# Side-chain substitutions in a minibinder against a Saccharopolyspora zinc-finger

The target, a zinc-finger from Saccharopolyspora: MFGISSVGPVVYWRPHGGRRHALWPPELPRAGQTRETVCGGTITLADPSEVDWLDPTCEFCMAKARELRDARERGPE

The starting design, a 74-residue minibinder: SDMSDEEIIEEALDEVEKYADDPDKLAKALAKKFKKLGVKKKDVKKILLKLAKEPSQYIPLPSADALLDAYEKQ

Folding the sequences together gives this model.
Amino acid sequence: MFGISSVGPVVYWRPHGGRRHALWPPELPRAGQTRETVCGGTITLADPSEVDWLDPTCEFCMAKARELRDARERGPE
Amino acid sequence: SDMSDEEIIEEALDEVEKYADDPDKLAKALAKKFKKLGVKKKDVKKILLKLAKEPSQYIPLPSADALLDAYEKQ
């Protein structure tokens, strides 16, 4: 699962520009921060509206999030 | 049926757990569940919004458009 485990989330998701993007490392996002998305973009975080959470997921962020999840589940080499 | 939104959401969370890493499959599973529970098309987006309140920052839930498209195809 991407979501909750005993060690916390793999990534945080935030809507921006019509799509939801993944943020790593999984530090709690705060409005006003500038964070880099796992797909390589840079966003300034805002408080999303309720409807922004219904935007589609960025496919590149999804692929990277799956990689990060898989790496965590395998553990360090 | 007159299930409350909260009851519908509890039923839908089982699907979220099963398909948390595949938003396309989750859209199809949620659409099927919503039709089974009698959720009308006009209420789908409202229910998705309520379902999404907490999990969306952790789980890539389907977009409203993807869910409505899957709902139409059921």

The site on the target combined aromatic side chains (Phe2, Tyr12, Trp13, Trp53), other nonpolar ones (Ile4, Leu54, Met62) and several arginines (Arg14, Arg20, Arg66, Arg69). The binder faced it with helix 3, the following loop, the start of helix 4 and the region around its own Asp21.

All structures and effects described here were predicted, with no binding measurements involved. Each variant was made from and compared with the template, meaning the best design up to that point. Residues belong to the binder unless assigned to the target.

## The periphery, helix 3 and the following loop

The first variant had asparagine in place of Asp2 and glutamate in place of Lys28, and predicted affinity rose sharply. Neither position, one in a loop and one in helix 2, held a steady target contact before or after. Elsewhere, Lys53 gained a salt bridge to the target's Glu50, but the contacts did not reveal how either substitution contributed. Both were carried into the new template.

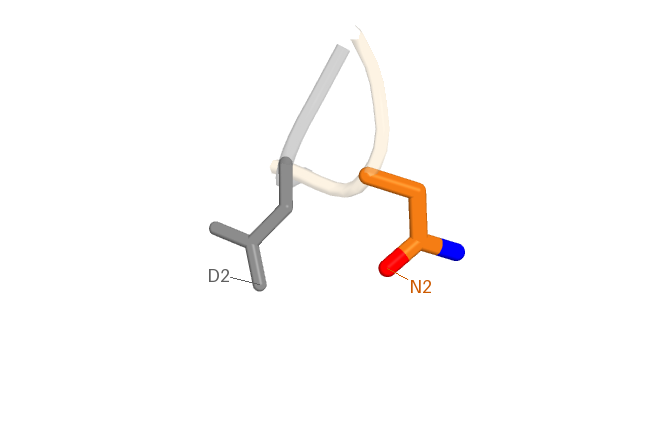
Asparagine in place of Asp2, with the old side chain gray and the new one orange; target residues, blue in these close-ups, are too distant to appear here. These views use one predicted model apiece and draw its polar contacts as dashes; the text goes by what most predictions agree on, which may be fewer bonds.

With methionine in place of Leu48 and glycine in place of Ser56, predicted affinity was far lower. These helix 3 residues had rested against the target's Leu54 and Trp53, respectively, and the variant could not be placed reliably on the target. Glycine removes the side chain and tends to loosen helices, a possible cause that this pair did not isolate.

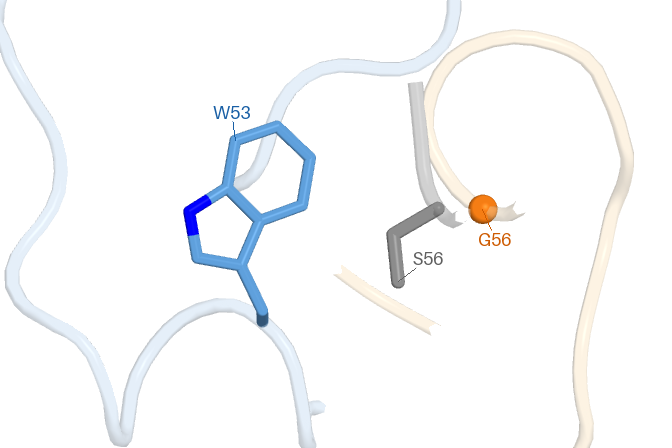
Glycine in place of Ser56, shown with the target's Trp53.

Asparagine in place of Leu49, together with phenylalanine in place of Pro60, brought a large fall in predicted affinity. Leu49 had lain against the target's Glu50 and Leu54, while Pro60, in the loop after helix 3, had nestled among the target's Phe2, Trp13 and Met62. No dependable binding mode emerged. One substitution made a nonpolar contact polar and the other added considerable bulk, so either could have done harm.

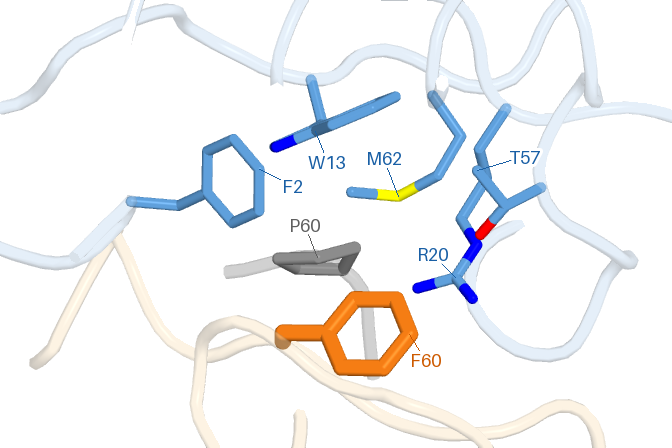
Phenylalanine in place of Pro60, overlaid on the template's pose, with the target's Phe2, Trp13, Arg20, Thr57 and Met62.

Predicted affinity was higher with methionine in place of Leu48 and tyrosine in place of Pro55. The contacts offered little explanation: Met48 only grazed the target's Leu54, position 55 had no steady partner either way, and Ala20 lost contact with the target's Met1. Removing a proline may have suited helix 3, though neither substitution was tested alone. This became the template, and its tolerance of Met48 pointed suspicion at glycine in the earlier pair.

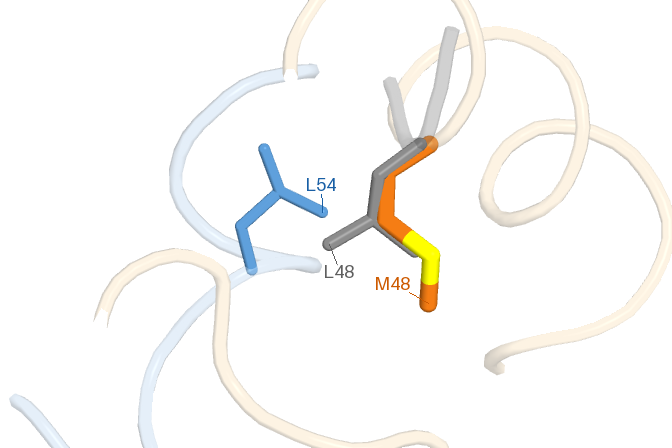
Methionine in place of Leu48, beside the target's Leu54.

## The loop and the Asp21 region

Alanine in place of Lys45 and glycine in place of Pro60 lowered predicted affinity greatly. Lys45, in helix 3, had leaned on the target's Leu54, and Pro60 had occupied the nonpolar patch around the target's Trp13. The resulting complex was too uncertain to read. Both substitutions removed contact surface, and glycine probably also made the loop more flexible.

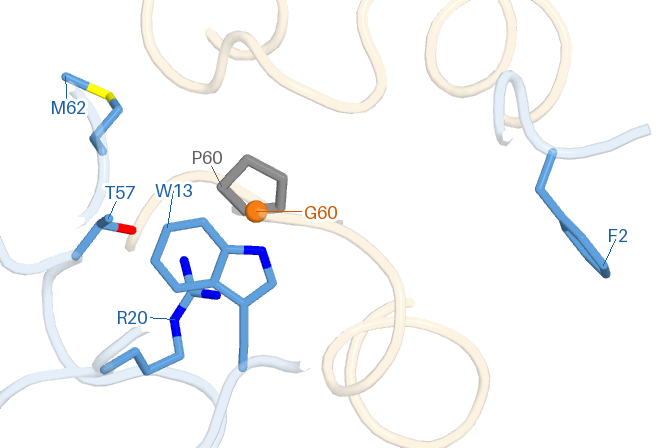
Glycine in place of Pro60, among the target's Phe2, Trp13 and Met62.

Predicted affinity also fell steeply with only alanine in place of Pro60. Alanine still touched the target's Trp13 and Met62 but no longer reached its Phe2. The proline ring therefore seemed to matter in its own right, probably by filling this space while restraining the backbone.

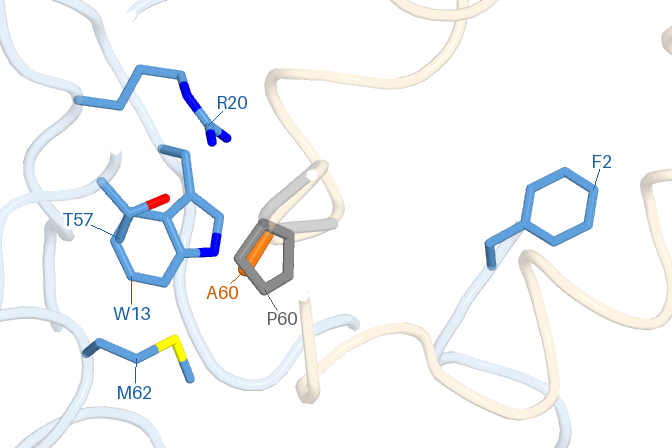
Alanine in place of Pro60, with the target's Phe2, Trp13 and Met62.

A variant with tryptophan in place of Pro62 had much lower predicted affinity. This loop proline had merely brushed the target's Arg20, yet without it the binder's position became uncertain. So light a contact hardly explained the loss, suggesting that Pro62 helped shape the loop or that tryptophan did not fit.

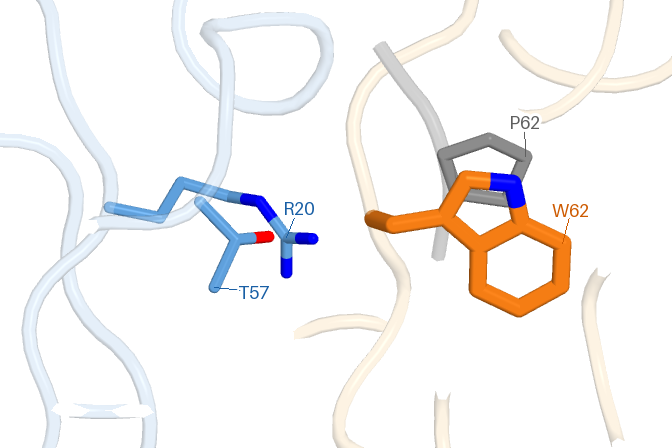
Tryptophan in place of Pro62, near the target's Arg20 and Thr57.

Next came leucine in place of Asp21 and phenylalanine in place of Pro23, and predicted affinity fell a long way. Asp21, in a loop, had touched the target's Phe2, made a backbone hydrogen bond to its Arg66 and formed a salt bridge with its Arg69. Pro23, in helix 2, had met the target's Met62. No trustworthy complex was obtained. Leucine cannot form that salt bridge, but the bulkier residue at 23 may have shared the blame.

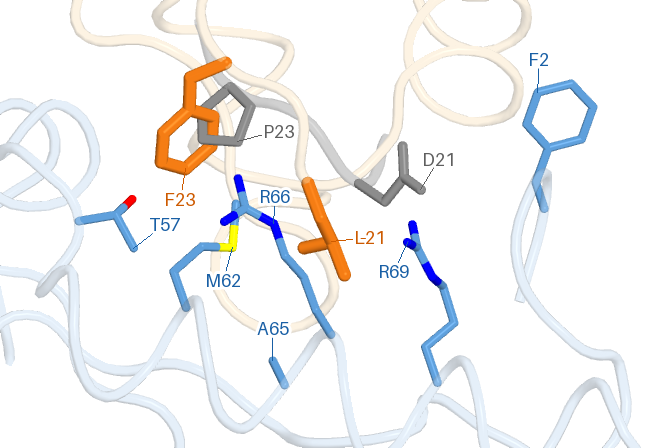
Leucine in place of Asp21 and phenylalanine in place of Pro23, with the target's Phe2, Met62, Arg66 and Arg69.

Alanine in place of Ile59 left predicted affinity far below the template's. The isoleucine, in the loop after helix 3, had lain against the target's Gly3, whereas alanine made only a glancing contact with the target's Trp13. A larger nonpolar side chain was apparently needed to reach the target's N-terminal segment.

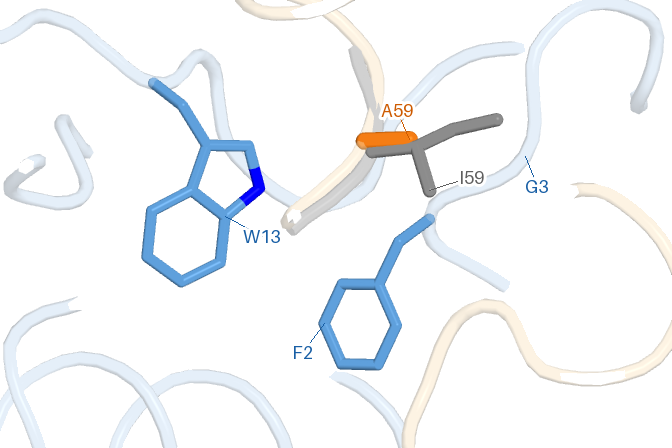
Alanine in place of Ile59, with the target's Phe2, Gly3 and Trp13.

With isoleucine in place of Leu61, predicted affinity was lower. This loop position kept its backbone hydrogen bond to the target's Arg20, while the target's Leu54 gained a contact with Ala52 and lost one with Lys45. Those shifts gave no clear explanation. Isoleucine branches closer to the backbone than leucine, which may have suited the loop less well.

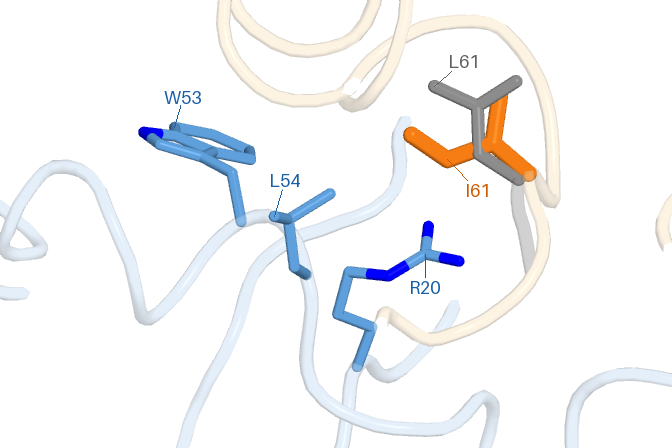
Isoleucine in place of Leu61, with the target's Arg20, Trp53 and Leu54.

## Facing the target's aromatic residues

Isoleucine in place of Gln57 and glutamine in place of Pro62 produced a steep fall in predicted affinity. Gln57, in helix 3, had rested on the target's Tyr12 and Trp53, hydrogen-bonded to its Arg14 and paired backbone to backbone with its Trp13. The variant found no convincing position on the target. Isoleucine lacks glutamine's hydrogen-bonding amide, but the simultaneous loss of Pro62 left the cause open.

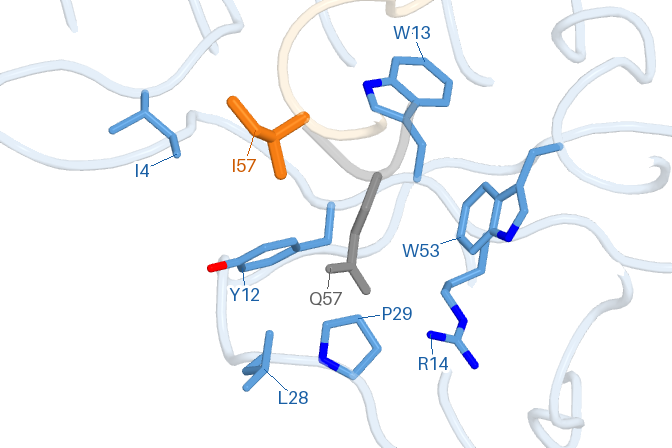
Isoleucine in place of Gln57, overlaid on the template's pose, with the target's Tyr12, Trp13, Arg14 and Trp53.

Predicted affinity was much lower with phenylalanine in place of Tyr58 and asparagine in place of Pro60. Position 58, in helix 3, kept the target's Tyr12 but lost its Ile4. Asn60 still touched the target's Trp13 and Met62 and added hydrogen bonds to its Arg20 and Thr57, but lost its Phe2. The new polar bonds apparently could not offset the combined cost, perhaps because polar groups must give up water to form them.

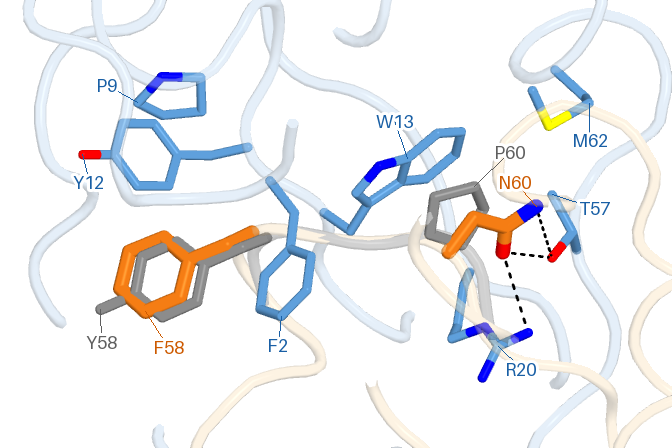
Asparagine in place of Pro60 and phenylalanine in place of Tyr58, with the target's Phe2, Tyr12, Trp13, Arg20, Thr57 and Met62.

Phenylalanine in place of Pro60, this time alone, made predicted affinity fall sharply. The proline's fit against the target's Phe2, Trp13 and Met62 gave way to an unreliable model. Since smaller, polar and larger replacements had all fared badly, proline's particular shape and rigidity seemed more important than nonpolar character alone.

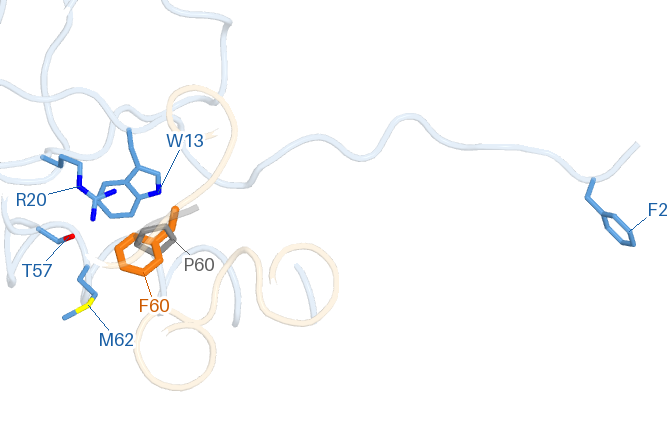
Phenylalanine in place of Pro60, shown with the target's Phe2, Trp13, Arg20 and Met62.

For arginine in place of Lys45 with asparagine in place of Ser56, predicted affinity was far lower. The new residues kept the old contacts with the target's Leu54 and Trp53, respectively. Asn56 even added a backbone hydrogen bond to the target's Arg20, and Glu17 came to touch the target's Met1. These contacts did not account for the loss.

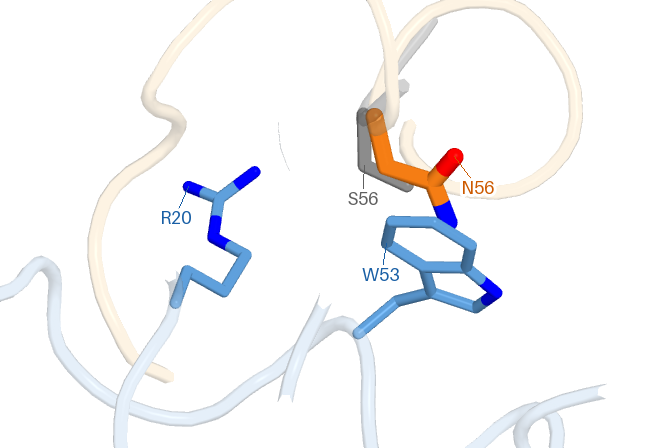
Asparagine in place of Ser56, beside the target's Arg20 and Trp53.

## Around the target's arginines

Leucine in place of Asp22 and glutamate in place of Pro62 lowered predicted affinity by a wide margin. The original loop residues had only skimmed the target's Arg66 and Arg20, respectively, and the variant's placement was doubtful. Offering an acid near an arginine did not rescue this pair. The result again fitted a structural role for Pro62, although Asp22 may also have mattered.

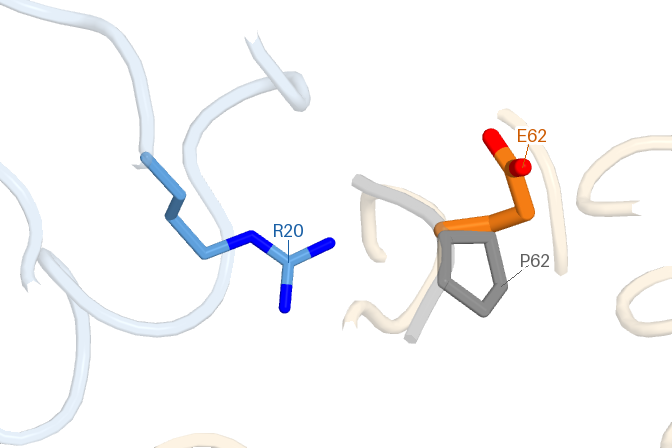
Glutamate in place of Pro62, near the target's Arg20.

Predicted affinity fell heavily with isoleucine in place of Asp21 and asparagine in place of Gln57. No credible complex remained to inspect. Isoleucine could not pair with the target's Arg69, and asparagine, a carbon shorter than glutamine, may have failed to reach the target's Arg14. Their separate costs were unknown.

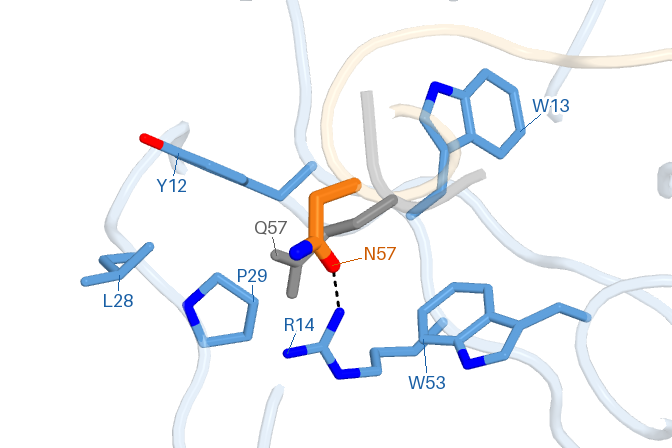
Asparagine in place of Gln57, with the target's Tyr12, Trp13, Arg14 and Trp53.

With threonine in place of both Asp21 and Ser56, predicted affinity was again much lower. The binding mode could not be established. Threonine is polar but lacks the charge that Asp21 had offered the target's Arg69, and at 56 its extra methyl group may have crowded the target's Trp53.

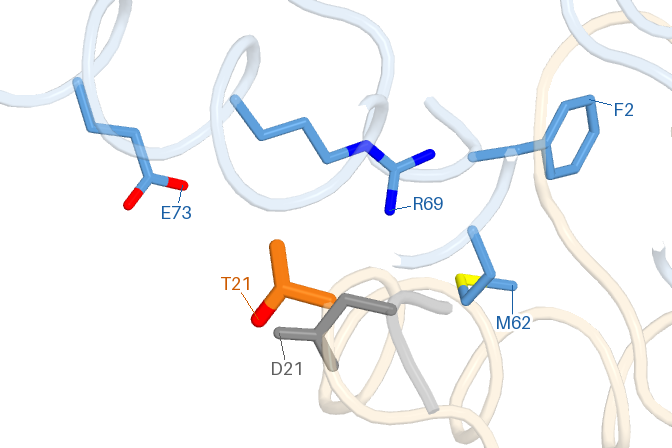
Threonine in place of Asp21, with the target's Phe2, Met62, Arg69 and Glu73.

Asparagine in place of Ser56, on its own, gave a large fall in predicted affinity. Like serine, it touched the target's Trp53, so the contacts left the loss unexplained. Still, this showed that Asn56 was costly without Arg45. Alongside the glycine and threonine variants, it suggested that serine's small size and hydroxyl together suited this spot.

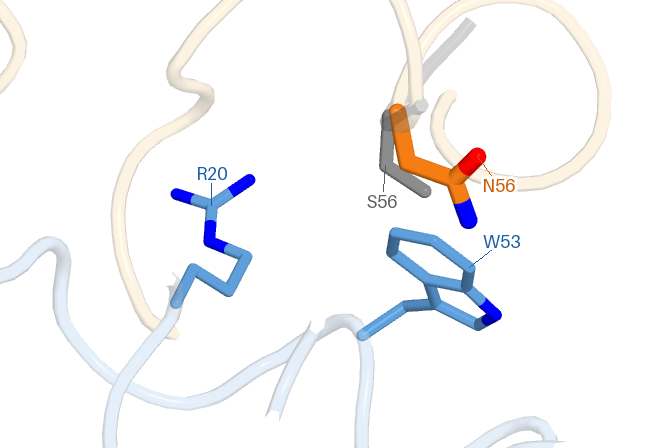
Asparagine in place of Ser56, shown with the target's Arg20 and Trp53.

With phenylalanine in place of Leu61, predicted affinity rose. The backbone hydrogen bond to the target's Arg20 persisted, and the ring now reached the target's Leu54, plausibly covering nonpolar surface that leucine and isoleucine had not. Asp21 gained contact with the target's Met1 and hydrogen bonds to the backbone of that residue and the neighbouring Phe2. Pro23 lost the target's Met62, and Lys45 its Leu54. The substitution was kept.

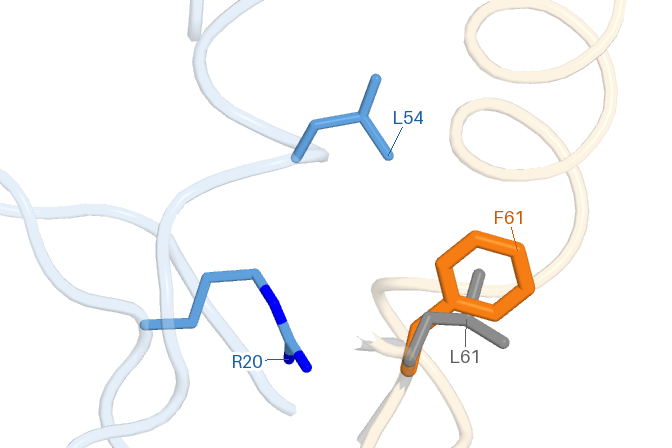
Phenylalanine in place of Leu61, with the target's Arg20 and Leu54.

## The interface as a whole

That variant was the best overall, with a confidently modelled interface and far higher predicted affinity than the starting design. It carried Asn2, Glu28, Met48, Tyr55 and Phe61.

Its sequence: SNMSDEEIIEEALDEVEKYADDPDKLAEALAKKFKKLGVKKKDVKKIMLKLAKEYSQYIPFPSADALLDAYEKQ

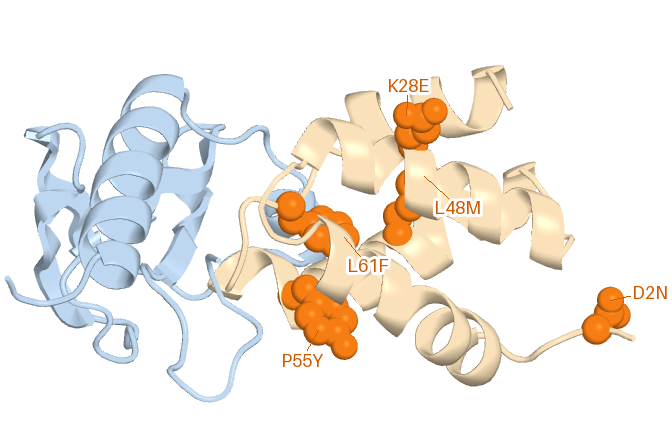
The whole final complex, with the target pale blue, the binder pale orange and the side chains that differ from the start as orange spheres.

The predictions favored nonpolar cover for the target's Leu54, supplied in the final model by Met48, Leu49, Ala52, Phe61 and Ala64, the last also pairing with its backbone. At 61, an aromatic ring was preferred to leucine, and leucine to isoleucine. Tyr55 and Ile59 lay against the target's Ile4, and Tyr58 against its Tyr12.

The clearest preferences, each supported by single substitutions, were proline at 60 against the target's Phe2, Trp13 and Met62, proline at 62, isoleucine over alanine at 59, and serine at 56. In the final model, that serine sat against the target's Trp53 and hydrogen-bonded to its backbone and to the target's Arg20. The predictions also favored an acid at 21 for the target's Arg69 and N-terminal backbone, despite the target's like-charged Glu73 nearby, and glutamine's long amide at 57 for the target's Arg14. Those positions, however, were only changed in paired substitutions.

The changes to avoid, on these predictions, were replacing Pro60 or Pro62, trimming Ile59, enlarging Ser56 and, less certainly, neutralizing Asp21 or altering Gln57. Extra hydrogen bonds were no assurance of higher predicted affinity when they came at the expense of a well-fitting side chain.